# Minibinder design against a rhodanese domain-containing protein

The target was a rhodanese domain-containing protein from Candidatus Thiomargarita nelsonii.

Target sequence: MSKFCQRVVVLFLFASITACGGVKSDDLPEKQRTVLGLYLTAQEAYKLAKKGGNKIMFDVRTPAEAEKGSPRFAINVPILIREKEDNRVVFNTKFVPTIKEKLKKKGLNEQSVIIMISNEGKRSARAVNTLAKKEYQKVYNVVEGFIGWKKKNLPLSD

Starting binder: QDFAERFAAEARQLRNRASSDEEFEQAMMKEMRRMIREMRKRNGGPDSFSSDYRELIRLYYEVRDQ

Co-folded model of the target and the binder:
Amino acid sequence: MSKFCQRVVVLFLFASITACGGVKSDDLPEKQRTVLGLYLTAQEAYKLAKKGGNKIMFDVRTPAEAEKGSPRFAINVPILIREKEDNRVVFNTKFVPTIKEKLKKKGLNEQSVIIMISNEGKRSARAVNTLAKKEYQKVYNVVEGFIGWKKKNLPLSD
Amino acid sequence: QDFAERFAAEARQLRNRASSDEEFEQAMMKEMRRMIREMRKRNGGPDSFSSDYRELIRLYYEVRDQ
Repeated sequence: MSKFCQRVVVLFLFASITACGGVKSDDLPEKQRTVLGLYLTAQEAYKLAKKGGNKIMFDVRTPAEAEKGSPRFAINVPILIREKEDNRVVFNTKFVPTIKEKLKKKGLNEQSVIIMISNEGKRSARAVNTLAKKEYQKVYNVVEGFIGWKKKNLPLSD
Repeated sequence: QDFAERFAAEARQLRNRASSDEEFEQAMMKEMRRMIREMRKRNGGPDSFSSDYRELIRLYYEVRDQ
């Protein structure tokens, strides 16, 4: 009843949500929740990013993780970095400036739809909340993360 | 306009009921999500932009960071 039932419950909830409505905060672990309450499944994120236009997706995992495989259409901008001196994992102080730069280069801005993806929806939730504090309003968390992206066999970057 | 006053009043009530700082912060974030949903509904959906959002989100972080 342990691991199998737990995985079936999670998959069932996400499958139900993709049919008719959006993912709701109350259905998520606290670490995946955002102040904006905007969420996407991996499939929804793929469909939205594929349309292009006033939309952009960021992979907020480390560069090493992205090199081993990353979501198609995502630009890697790590939210956390590893310090060389003591190997501590710390917030990337360049995160917000880098996001702004990438938006500007694409002719986008703070009113654009921004999609954040990490490995399992946790680092990307922190990325969403970081932008929300900077008054961004349309920032989505891919709750299934790259784990869900691969599980659904969605396209990877070359 | 009314969102900021309503949030301030709710935050006071949540502070009075909460048994810990963590419980207060979680309750505040939940209330903030509720008000953002209401604001989006008035403005035509989750993808709509609202200038009133800025005052509300700034107040939220001022209260949380105190």

All structures and outcomes below were computed, and none was checked by experiment.

Trial 1. Replacing binder Arg33 to Tyr, Pro46 to Asn and Asp47 to Glu put the design far behind the start in the prediction. Arg33, on the binder's second helix, had hydrogen-bonded to target Ser25 and the Thr34 backbone, despite lying near the target's own Arg33. In the following binder loop, Pro46 had only grazed the target, while Asp47 made a backbone hydrogen bond to target Lys138. The variant could not be placed reliably. Tyrosine may have been unable to reproduce arginine's bonds, but the three replacements were not separated.

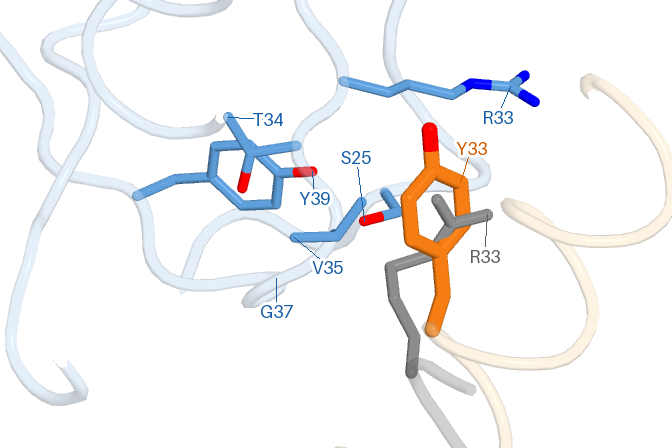
Binder Arg33 to Tyr near target Ser25, Thr34 and Val35, with the old side chain gray, the new one orange and target residues blue. Only one of the repeated predictions is pictured each time, with dashes for its possible hydrogen bonds; the discussion ignores those that don't recur across predictions.

Trial 2. Binder Phe49 to Ala scored about level with the start, which remained the best design so far. The ring, on the third helix, had rested against target Gln137, whereas alanine made no lasting contact. That packing therefore seemed to contribute little.

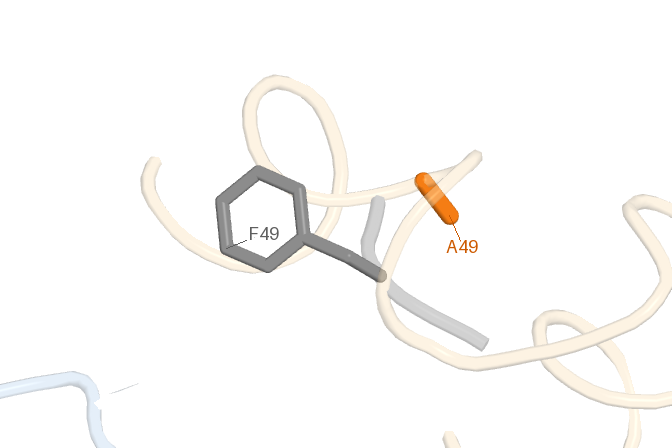
Binder Phe49 to Ala, with no target residue close enough to be drawn.

Trial 3. With binder Tyr60 to Asn and Tyr61 to Phe, the modelled interface deteriorated sharply. These third-helix tyrosines had covered target Val35 and Lys133 respectively, and Tyr61 had also hydrogen-bonded to the backbone of target Asn129. No dependable binding arrangement emerged. Asparagine offers less nonpolar surface and phenylalanine lacks a hydroxyl, so either loss could have mattered.

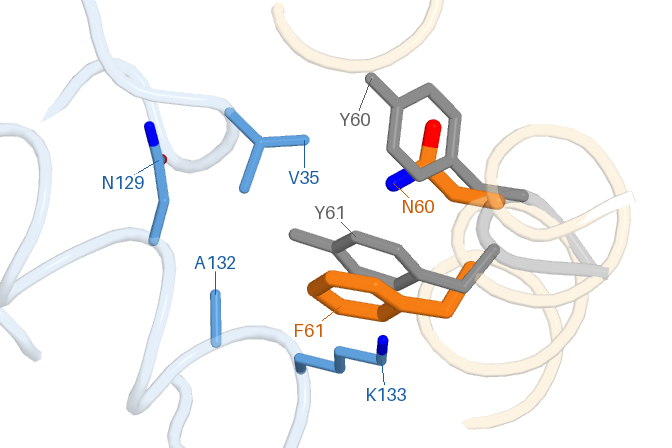
Binder Tyr60 to Asn and Tyr61 to Phe near target Val35, Asn129 and Lys133.

Trial 4. Binder Gln26 to Asn and Asp65 to Glu came out ahead in the prediction, and both were carried forward. Position 26, on the second helix, still lay against target Glu30, and position 65, near the binder's end, kept its salt bridge to target Lys133. Binder Arg64 no longer sat close to that lysine. Relief of this positive-charge repulsion may have helped, though neither replacement could be credited alone.

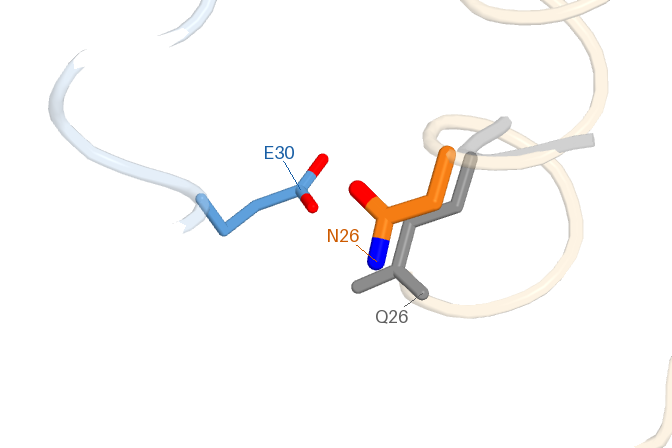
Binder Gln26 to Asn beside target Glu30.

Trial 5. The pairing of binder Tyr53 to Phe and Arg54 to Lys scored far below the best design so far. On the third helix, Tyr53 had touched target Leu36, Glu135 and Gln137 and hydrogen-bonded to the Tyr136 backbone, while Arg54 formed a salt bridge with target Glu135. The replacements preserved the ring and the positive charge, yet the binder's placement became uncertain. The old contacts did not establish why.

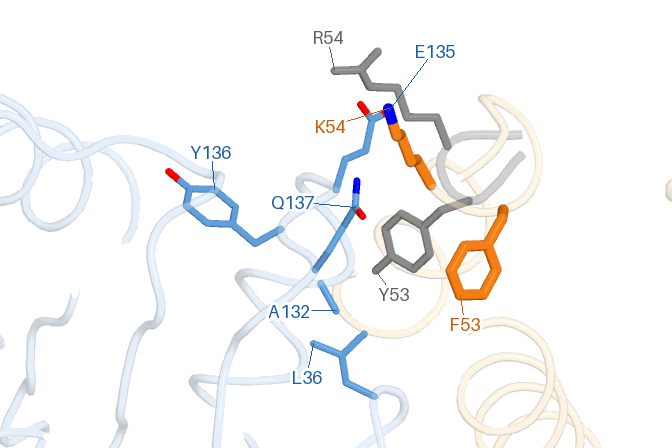
Binder Tyr53 to Phe and Arg54 to Lys near target Leu36, Glu135, Tyr136 and Gln137.

Trial 6. Together, binder Asn26 to Arg, Asp47 to Glu and Arg58 to Leu were expected to reduce affinity greatly. Asn26 had adjoined target Glu30, Asp47 had by now formed a salt bridge with target Lys138, and third-helix Arg58 had formed another with target Glu135. No convincing complex was modelled. Leucine cannot pair with an acid, making Arg58 to Leu a plausible cause, although Asp47 to Glu had also featured in trial 1.

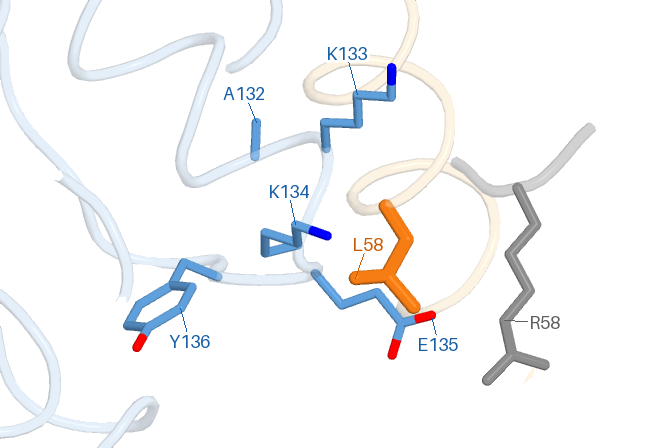
Binder Arg58 to Leu near target Lys134 and Glu135.

Trial 7. Binder Ile36 to Leu fell far behind in the prediction. The second-helix isoleucine had made a hydrophobic contact with target Leu36, and the variant had no well-defined position on the target. Leucine is equally large and similarly nonpolar, differing in where it branches, so the contact alone did not explain such a drop.

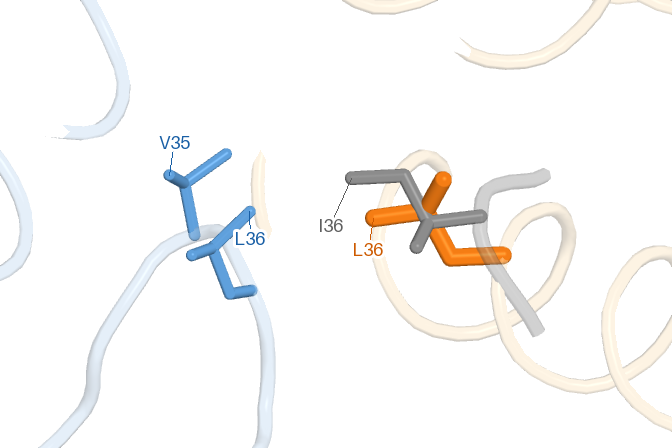
Binder Ile36 to Leu beside target Val35 and Leu36.

Trial 8. When binder Arg33 to Met accompanied Ile36 to Leu, the design scored far below the best design so far. Again it could not be docked with confidence. Methionine's side chain cannot donate arginine's hydrogen bonds to target Ser25 and Thr34. However, Ile36 to Leu had already produced a large drop in this background, so methionine's own effect was unknown.

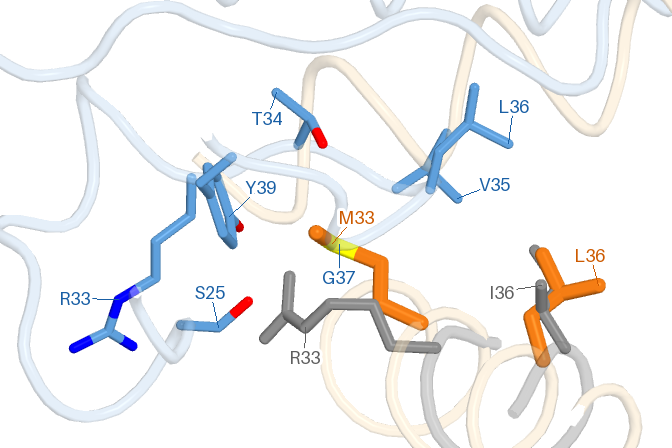
Binder Arg33 to Met and Ile36 to Leu near target Ser25, Thr34, Val35 and Leu36.

Trial 9. The modelled interface improved with binder Pro46 to Ser and Arg54 to Lys, and both were kept. Pro46 had come to rest on target Lys138, but serine made no persistent contact. Lys54 still leaned on target Glu135, without arginine's salt bridge. These losses did not explain the gain, which might have reflected a more flexible loop. The salt bridge at position 54 appeared dispensable here.

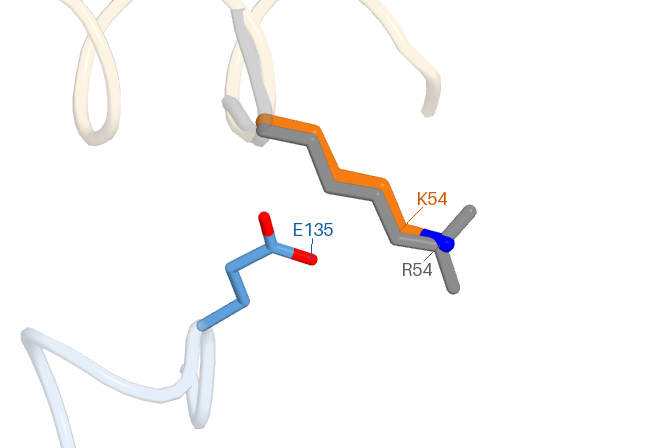
Binder Arg54 to Lys beside target Glu135.

Trial 10. Binder Ser48 to Asn, Arg58 to Ala and Tyr60 to Arg were expected to reduce affinity substantially. Ser48 had no regular target partner, whereas Arg58 had paired with target Glu135 and Tyr60 had covered target Val35. The model found no trustworthy fit. Removing a salt bridge and putting a charge beside a nonpolar valine were both likely liabilities, echoing trials 6 and 3.

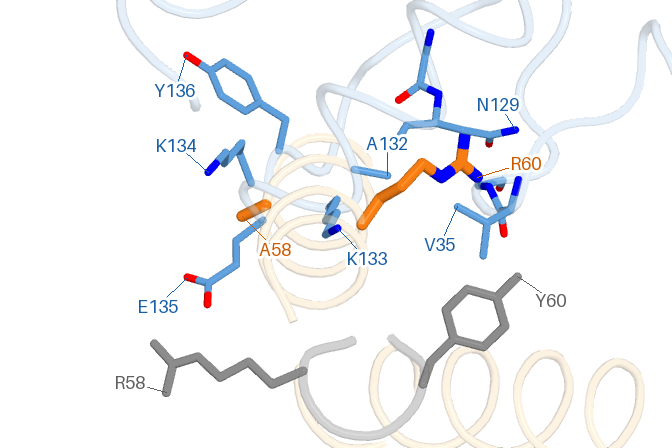
Binder Arg58 to Ala and Tyr60 to Arg near target Val35 and Glu135.

Trial 11. A variant with binder Arg40 to Glu and Phe49 to Leu came out far behind in the prediction. Arg40, on the second helix, had hydrogen-bonded to the backbone of target Leu36 and lain against target Leu38, while Phe49 touched target Gln137. The new placement was unresolved. Since position 49 had tolerated alanine, the likelier cause was Glu40, which is shorter than arginine and cannot donate to a backbone carbonyl.

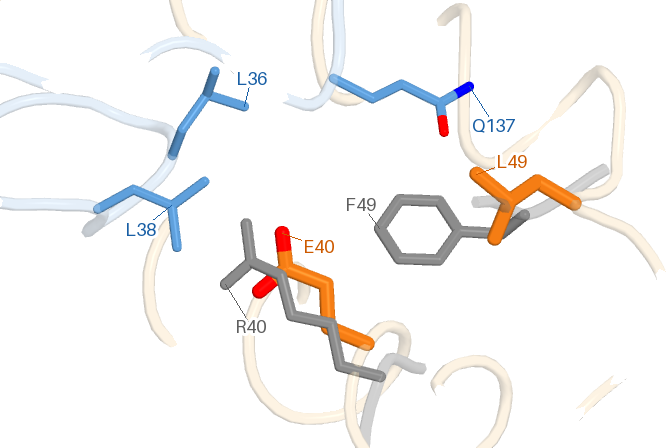
Binder Arg40 to Glu and Phe49 to Leu near target Leu36, Leu38 and Gln137.

Trial 12. Binder Met29 to Tyr with Asp47 to Leu scored below the best design so far. Second-helix Met29 had fitted against target Thr34 and Val35. Tyrosine instead touched target Asp26, Arg33 and Thr34, hydrogen-bonding to the Thr34 backbone, while position 47 went from brushing target Lys138 to brushing Gln137. The binder shifted. Its Arg33 exchanged target Ser25 for the Val35 backbone, and its Glu25 approached the like-charged target Glu30. The bulky ring may have displaced the helix at a cost the new bonds did not repay.

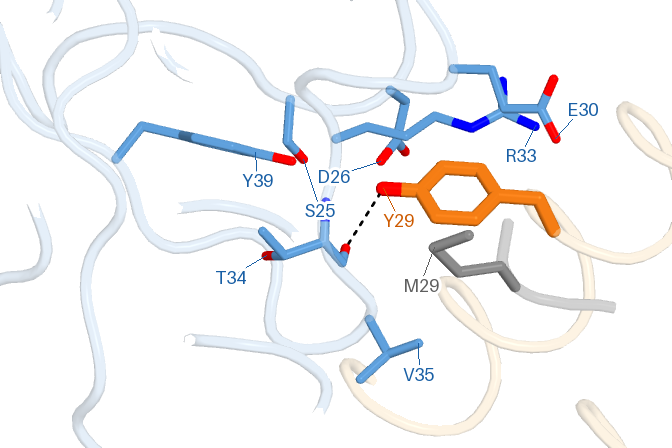
Binder Met29 to Tyr near target Asp26, Arg33, Thr34 and Val35.

Trial 13. The modelled interface deteriorated severely with binder Met29 to Ala, Ile57 to Leu and Tyr61 to Thr. Third-helix Ile57 had only skimmed target Ala132 and Glu135, but Met29 had covered target Thr34 and Val35, and Tyr61 had engaged target Asn129 and Lys133. No reliable complex remained. Alanine and threonine were probably too short to maintain those contacts, though their separate effects were unknown.

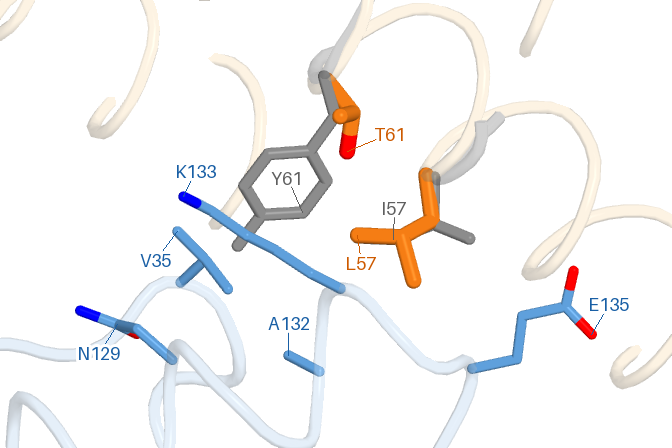
Binder Ile57 to Leu and Tyr61 to Thr near target Asn129, Ala132, Lys133 and Glu135.

Trial 14. Binder Tyr53 to Phe scored above the best design so far and was retained. The hydrogen bond to the target Tyr136 backbone disappeared, but the ring nestled against target Leu36, Glu135, Tyr136 and Gln137. Binder Ser50 gained a hydrogen bond to target Gln137, and binder Ile57 reached target Val35. Removing the hydroxyl may have let the helix settle closer. The design now held both replacements from trial 5 plus Pro46 to Ser, suggesting that their effect depended on the loop.

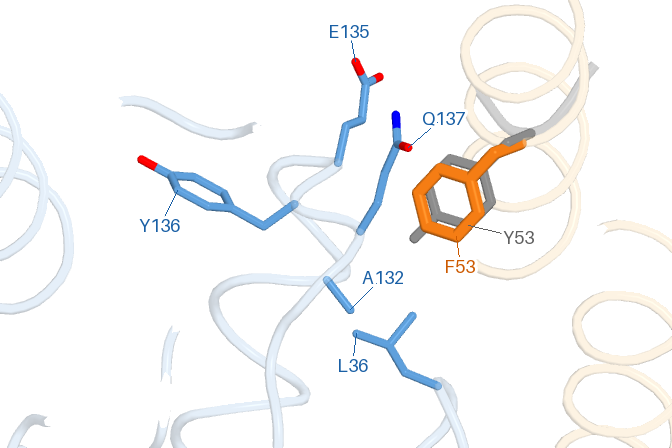
Binder Tyr53 to Phe among target Leu36, Glu135, Tyr136 and Gln137.

Trial 15. The combination of binder Asn26 to Arg, Met29 to Gln and Ile36 to Leu was expected to enhance affinity, and all three were carried forward. Each position kept its target partners: Glu30 for Arg26, Thr34 and Val35 for Gln29, and Leu36 for the new leucine. Binder Ser50 added a hydrogen bond to target Gln111, and binder Ile57 pressed against target Glu135. Arginine may have complemented the acidic Glu30, although no salt bridge appeared. No replacement earned individual credit, but Ile36 to Leu, so costly in trial 7, was accommodated here.

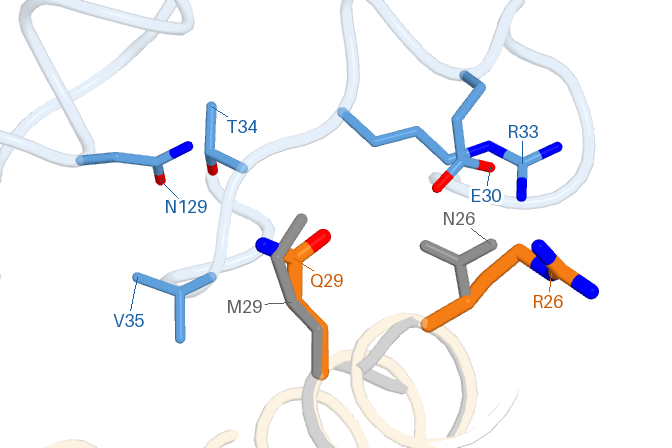
Binder Asn26 to Arg and Met29 to Gln near target Glu30, Thr34 and Val35.

Trial 16. Binder Glu5 to Pro and Met32 to Ala left the design far behind in the prediction. Position 5, in the first helix, made no sustained target contact before or after. Second-helix Met32 had packed against target Val35, which alanine hardly reached, and the new contacts of binder Ser50 and Ile57 from trial 15 were lost. Poorer cover of the valine, proline's disruption of a helix, or both could have been responsible.

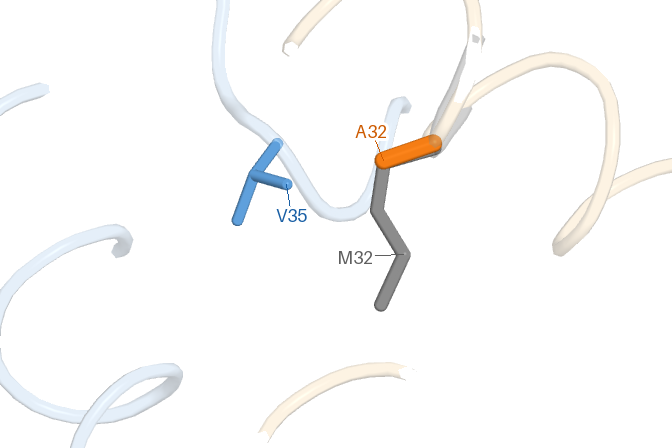
Binder Met32 to Ala beside target Val35.

The best design overall came from trial 15 and scored far above the start, with a confidently predicted interface. Relative to the start it carried Gln26 to Arg, Met29 to Gln, Ile36 to Leu, Pro46 to Ser, Tyr53 to Phe, Arg54 to Lys and Asp65 to Glu.

Final binder: QDFAERFAAEARQLRNRASSDEEFERAMQKEMRRMLREMRKRNGGSDSFSSDFKELIRLYYEVREQ

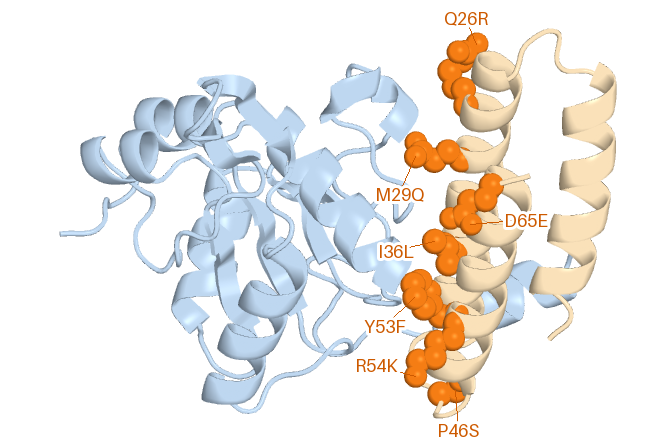
The final complex, with the target pale blue, the binder pale orange and side chains that differ from the start shown as orange spheres.

The predictions favored two binder helices enclosing target Val35 and Leu36, with hydrophobic or aromatic side chains at binder positions 32, 36, 53 and 60 and a long, unbulky one at 29. Around this core, the best design kept binder Arg33 and Arg40 as hydrogen-bond donors, Tyr61 against target Asn129 and Lys133, and Ser50 bonded to target Gln111 and Gln137. Complementary charges completed it, with binder Arg58 facing target Glu135 and binder Glu65 facing target Lys133. The ring at binder position 49, the hydroxyl at 53 and the salt bridge at 54 appeared expendable.

The predictions disfavored variants that shrank the side chains around target Val35, put a ring at binder position 29, or replaced binder Arg33, Arg40, Arg58 or Tyr61, although all of that evidence came from combined replacements. Even conservative replacements at binder positions 36, 53 and 54 depended on the surrounding sequence.